Biochemist: The target is N-(5'-phosphoribosyl)anthranilate isomerase from Burkholderiales: MTDRDLHRTRIKLCGLSRQADVEHAVELGADAVGFVFYPPSPRSVSVSQAVELTRYVPPLVSSVGLFVNATPEWIREVTSVVPLTLLQFHGDETPEQCAELAAIAGLPYWRAVRVGPDAAASDLLESSLNYAAADGILLDALVEGFGGGGRVFDWSFIPTDLGHRAVLSGGLNAQNVSEAIRRVRPYAVDVSSGIEVPGAKGVKDPARMAAFVRAVRAADAE

The starting design is a 64-residue minibinder: MSDRRELLRNVERDLRRRARQYRAYGISLESFARDVEQDWINDFVENPELYDVFLEVLDEESRE

Co-folded model of the target and the binder:
């Protein structure tokens, strides 16, 4: 690695709801931690919970708020008291809605785009153009057909010249992230369920968190 | 043995709660199914019995 471009894949550990999980994510060197402000999610946090949890996030780690079809009022309520540094829009928000919501918060944002196994590079390029104002595009790889033989997602179709800082997400874990990095060369990777205690959504497993971070670092060193 | 049975029972309870939350927020059963499959893929690979629990919950919710 001595004469490489000093490239490193950034790491976002998302869906944190416990102080111990936030502290561990920071200790492992995560670039960002994510908090879910979507009550139907098992990972959701209240405003008061998020205020407390963000006290454990130091200045060089980004605190990301994940929203799904939030109202302007909800965005204002959360962002007026929780010191978030980035928004993630993960619902059906249009480019105009993303811009409106981000303006209320005065924050940059990532737009999540769902990517099915039959998606084409042209679909991703179109999405990138539609959300050109976003500060990044998060590619949420959708799982299909588990009952038909397990997870199948081909990372190789994702173009390296997408025109945004691409964030790879969806089904990542310590066992598959290095291949995803090799194929996609993303700006960042994002993980939630892949670092959780089996069967317990919203509760992170410290050993799985460490394994994920190690796998990302190892892929960068290749 | 009792640990596995407790796991299945806890997961079933959590999935039913999530289905009720989705219904309360007007979110479709299709979206519930897609979100759960996405969220639980690693769990289903590691513990295929959990997928059977999910299918049972989905079937019961579809009859509503």

Where does it sit?

Structural biologist: Mostly on the target's loops. The binder's first helix lies against target Pro39, Pro40 and Pro42. Its second forms salt bridges with target Arg43, Lys201 and Arg208, and its third meets target Phe146. All structures and outcomes here are computed, with no experimental confirmation.

Biochemist: The first candidate has valine in place of loop residue Ile27 and alanine in place of Gln38, in the second helix. What happens?

Structural biologist: Computed binding goes down. Valine loses the packing against target Pro40, and alanine cannot make glutamine's hydrogen bonds to target Asp140 and the backbone of Ala141 and Val143. Either loss could matter. The starting design stays.

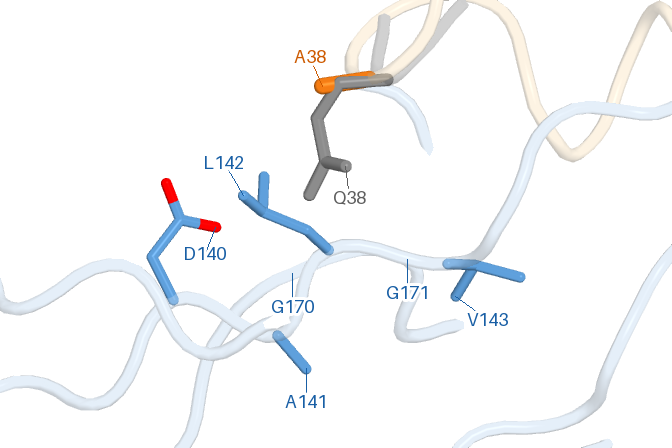
Alanine in place of Gln38 near target Asp140, Ala141 and Val143, with the old side chain gray, the new orange and the target blue. In every panel, a dashed line is a polar contact in that particular model; a bond that most other predictions lack is treated as absent in the text.

Biochemist: What about glutamate in place of Val45, in the second helix?

Structural biologist: Computed binding goes up, making this the best design so far. Both side chains only graze target Phe146, so the contacts don't explain the gain.

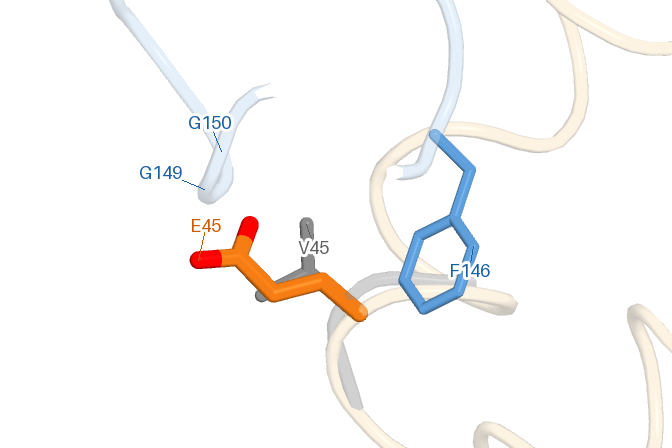
Glutamate in place of Val45, near target Phe146.

Biochemist: And adding arginine in place of Glu37, on that helix?

Structural biologist: Computed binding rises, and arginine is kept. Glutamate only brushes target Gly145, whereas arginine rests against target Phe146. Its long, positively charged side chain plausibly suits an aromatic ring.

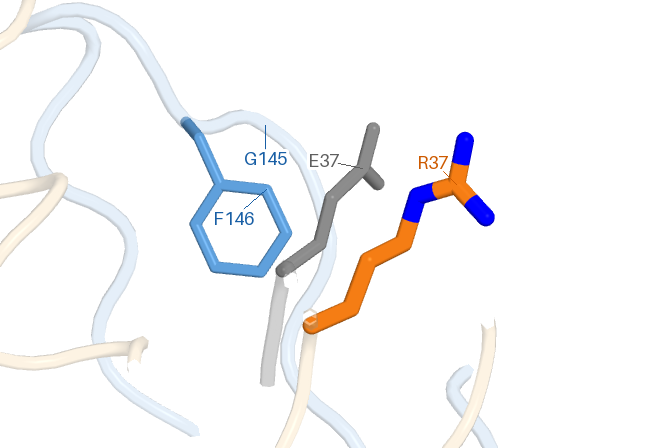
Arginine in place of Glu37, near target Gly145 and Phe146.

Biochemist: Suppose the first helix takes lysine in place of Arg18 and asparagine in place of Tyr25, and the second takes lysine in place of Arg37?

Structural biologist: Computed binding drops sharply. The original residues lie against target Pro42, the Pro39 and Pro40 pair, and Phe146, respectively. This candidate cannot be placed reliably, so its contacts are unknown.

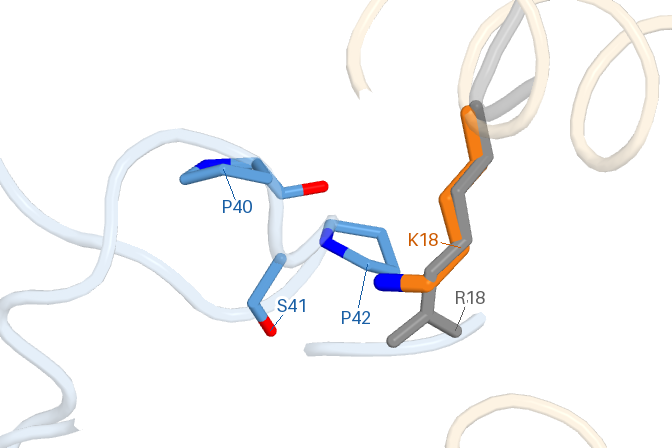
Lysine in place of Arg18, overlaid on the earlier pose near target Pro42.

Biochemist: How does glutamate in place of Asn42, in the second helix, fare?

Structural biologist: Computed binding is about level, so asparagine stays. Glutamate keeps the hydrogen bond to target Asn173 and gains a salt bridge to Arg208, but loses target Ser193 and Gly194. These changes may cancel.

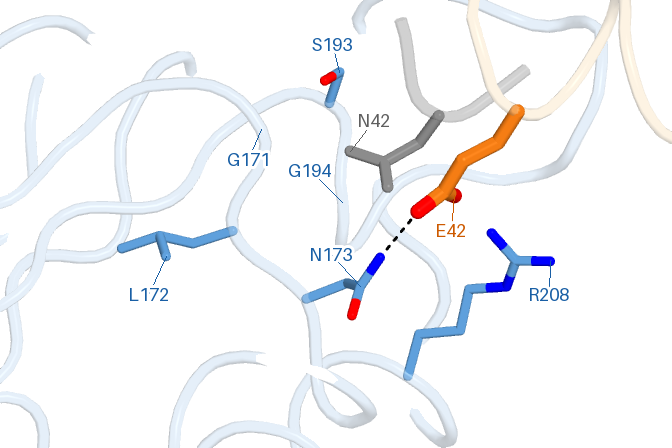
Glutamate in place of Asn42, near target Asn173, Ser193 and Arg208.

Biochemist: What of phenylalanine in place of Arg18, aspartate in place of Gln38 and, in the third helix, glycine in place of Pro48?

Structural biologist: Together they lower computed binding. Phenylalanine still meets target Pro42, but glycine loses target Gly147. Aspartate puts a negative charge beside target Asp140, where glutamine makes a hydrogen bond, so repulsion may contribute.

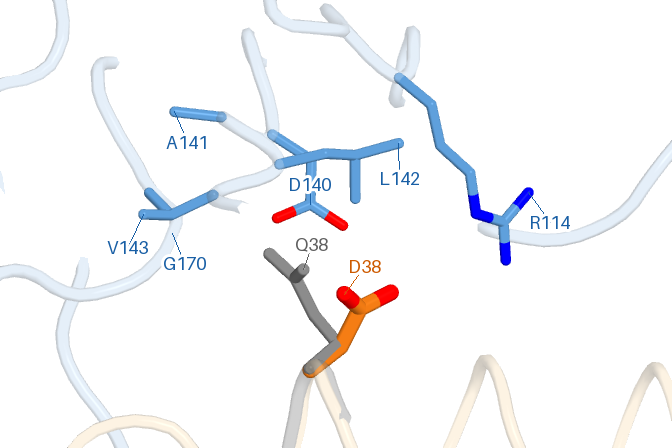
Aspartate in place of Gln38, near target Asp140.

Biochemist: And tyrosine in place of Arg18, with glutamine in place of Arg34 and serine in place of Glu46 on the second helix?

Structural biologist: Computed binding goes down steeply. Tyrosine keeps the contact with target Pro42, but the packing against target Arg114 and the salt bridge to Arg208 disappear. No single substitution can be blamed.

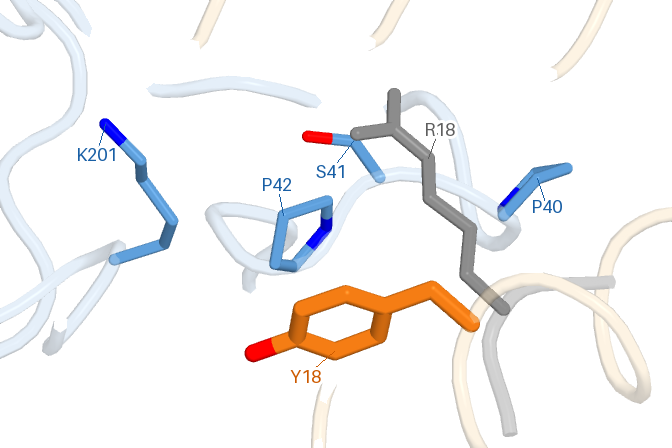
Tyrosine in place of Arg18, near target Pro42.

Biochemist: What comes of tryptophan in place of Tyr22, glycine in place of Ile27 and glycine in place of Asp39?

Structural biologist: A large fall in computed binding, with no dependable placement. Binder Tyr22 and Ile27 normally contact target Pro40, and binder Asp39 pairs with target Arg43. Glycine removes that charge and might also loosen the second helix.

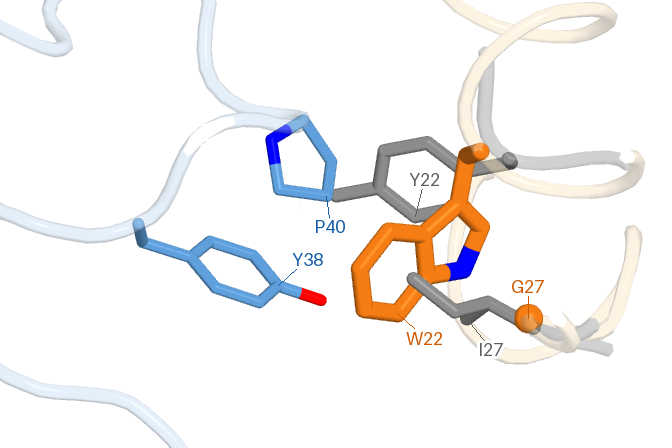
Tryptophan in place of Tyr22 and glycine in place of Ile27, overlaid on the earlier pose near target Tyr38 and Pro40.

Biochemist: How about glutamate in place of both Asp14, in the first helix, and Asp43, in the second?

Structural biologist: Computed binding is much lower. Position 14 loses its faint contact with target Gly199. Binder Glu43 keeps its bonds to target Gly199 and Lys201 and reaches Pro198, but binder Asp39 and Asn42 lose hydrogen bonds.

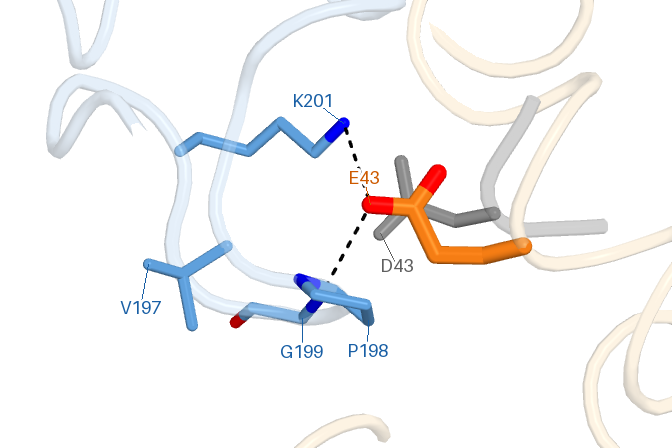
Glutamate in place of Asp43, near target Pro198, Gly199 and Lys201.

Biochemist: And glutamate in place of Asp43 alone?

Structural biologist: That is enough to send computed binding far down. The salt bridge to target Lys201 survives, but the hydrogen bond to the Gly199 backbone goes. In both candidates, binder Asp39 loses packing and a backbone hydrogen bond with target Arg43, suggesting that the extra methylene disturbs the neighboring fit.

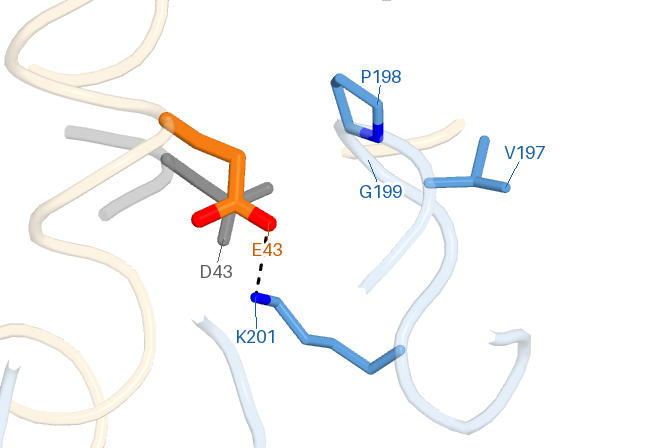
Glutamate in place of Asp43, with target Val197, Pro198, Gly199 and Lys201.

Biochemist: What about methionine in place of Asp39, threonine in place of Glu45 and, in the third helix, phenylalanine in place of Tyr51?

Structural biologist: Computed binding falls a long way. Methionine keeps the backbone hydrogen bonds and lies against target Pro42 and Arg43, but cannot form the salt bridge. Threonine makes no lasting contact, and phenylalanine only skims target Phe146, where tyrosine packs. The lost charge pair is one plausible cause.

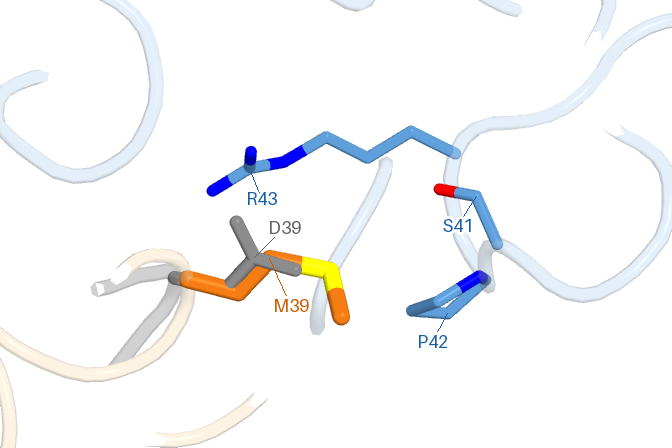
Methionine in place of Asp39, near target Pro42 and Arg43.

Biochemist: In the second helix, tyrosine in place of Trp40 and glycine in place of Ile41?

Structural biologist: Computed binding goes down heavily. Tyrosine retains target Lys201 but not Gly199. Glycine gives up isoleucine's packing against target Val143, Phe146 and Gly171, perhaps leaving a gap and a floppier helix.

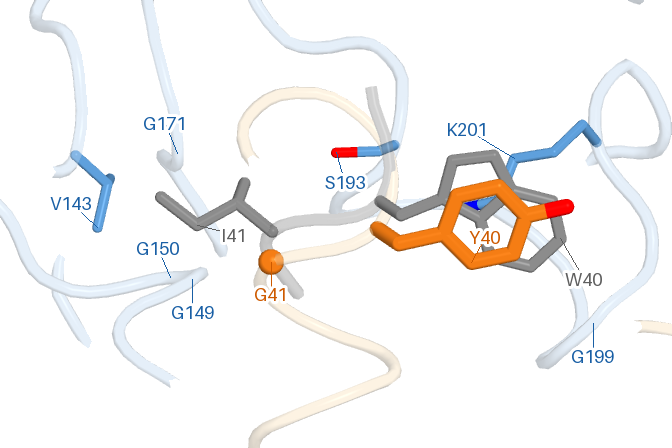
Tyrosine in place of Trp40 and glycine in place of Ile41, near target Val143, Gly171 and Lys201.

Biochemist: And alanine in place of Ile41, glutamate in place of Asn42 and alanine in place of Glu46?

Structural biologist: Computed binding hardly moves, so the best design so far stands. Binder Ala41 still meets target Val143, and binder Glu42 takes over the salt bridge to target Arg208, possibly offsetting the loss of Glu46.

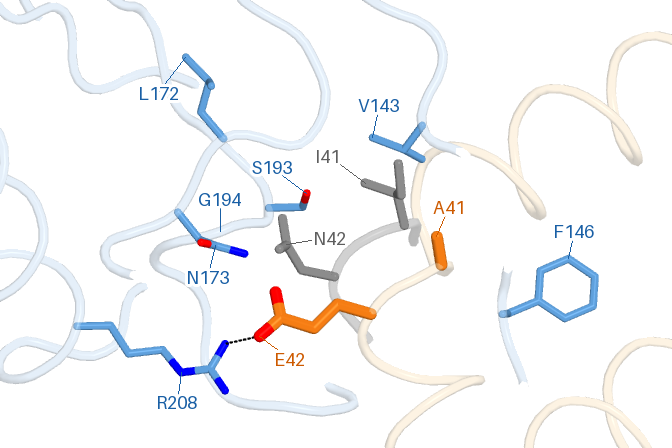
Alanine in place of Ile41 and glutamate in place of Asn42, near target Val143 and Arg208.

Biochemist: What does glutamate in place of Asp14 do by itself?

Structural biologist: It brings computed binding down. A glancing contact shifts from target Gly199 to Pro42, and binder Pro48 leaves target Gly147. Neither clearly explains the decline.

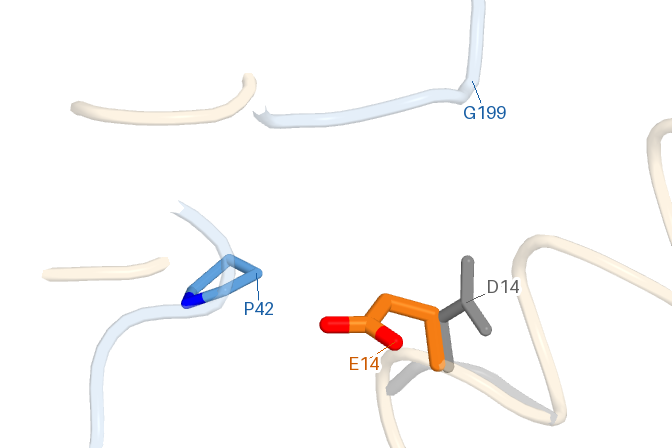
Glutamate in place of Asp14, near target Pro42 and Gly199.

Biochemist: How about threonine in place of Arg18 and asparagine in place of Gln21, in the first helix, plus valine in place of Ile27?

Structural biologist: Computed binding goes up, and all three carry forward. Asparagine settles against target Pro40, which glutamine only brushes, while threonine and valine give up close packing with target Pro42 and Pro40. Shorter side chains may suit this proline-rich loop, though none is tested alone.

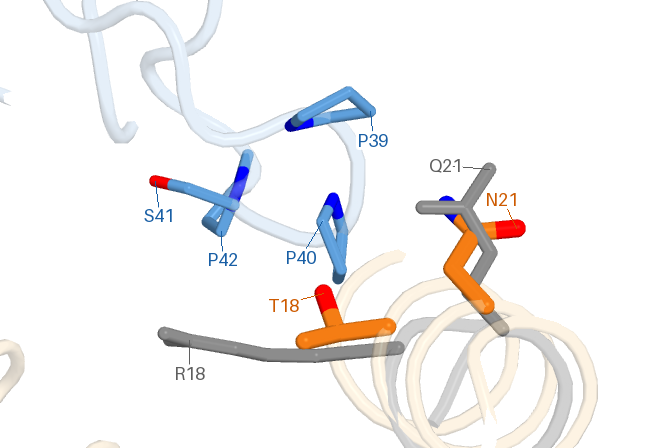
Threonine in place of Arg18 and asparagine in place of Gln21, near target Pro39, Pro40 and Pro42.

Biochemist: On that design, glutamate in place of Asp14 with tyrosine in place of Trp40?

Structural biologist: The pair raises computed binding and is kept. Where aspartate only grazes target Gly199, glutamate now lies against target Pro42 and Lys201 and hydrogen-bonds to the lysine's backbone. Tyrosine preserves tryptophan's packing there. Both substitutions appear in earlier losing candidates, so context seems to matter; perhaps the smaller binder Thr18 makes room for glutamate.

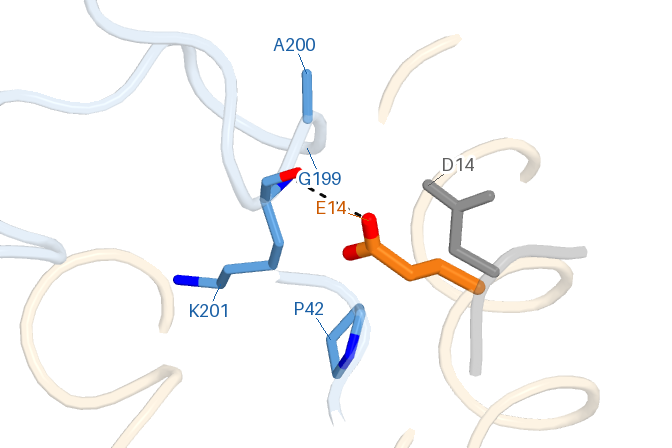
Glutamate in place of Asp14, near target Pro42 and Lys201.

Biochemist: And tryptophan in place of Tyr22 alone, in the first helix?

Structural biologist: Computed binding plunges, so tyrosine stays. Tryptophan keeps target Pro40 and adds Tyr38, so the contacts don't account for it. The larger ring may fit poorly.

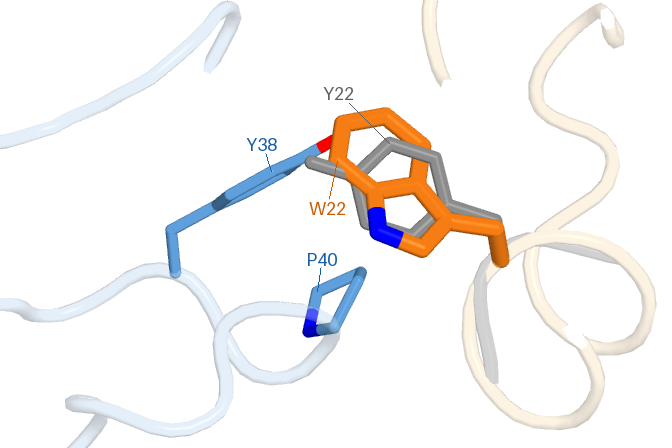
Tryptophan in place of Tyr22, near target Tyr38 and Pro40.

Biochemist: Which design is best overall?

Structural biologist: The one carrying Glu14, Thr18, Asn21, Val27, Arg37, Tyr40 and Glu45: MSDRRELLRNVERELRRTARNYRAYGVSLESFARDVRQDYINDFEENPELYDVFLEVLDEESRE

Its computed binding is far above the starting design's, and its interface is predicted with confidence.

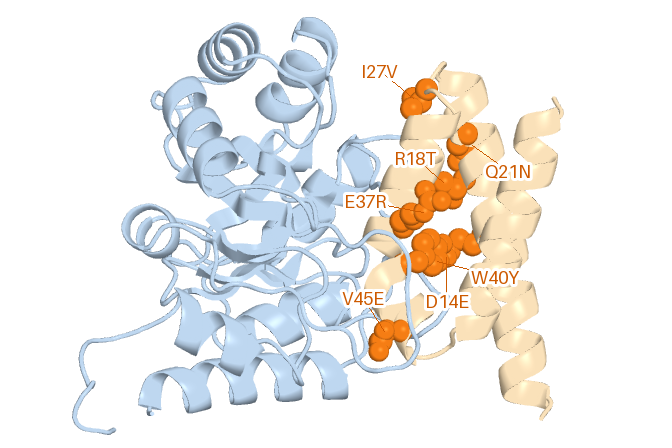
The final complex, with the target pale blue, the binder pale orange and the changed side chains as orange spheres.

Biochemist: So what does this target want from a binder?

Structural biologist: The predictions favor a second helix with well-matched polar groups: Gln38 hydrogen-bonding to target Asp140, Asp39 pairing with target Arg43, the short Asp43 with target Lys201, and an acid at 46 or 42 with target Arg208. Alongside these, they favor an aromatic ring at 40 against target Lys201, a nonpolar side chain at 41 against target Val143, Arg37 and Tyr51 near target Phe146, and Glu45.

Facing the target's prolines, they favor Tyr22 and Tyr25 with compact residues at 18, 21 and 27, and Glu14 in that setting together with Tyr40. The clearest things to avoid are glutamate at 43 and tryptophan at 22. Alanine or aspartate at 38, an uncharged residue at 39 and glycine at 41 also look unfavorable, though only on evidence from combined substitutions.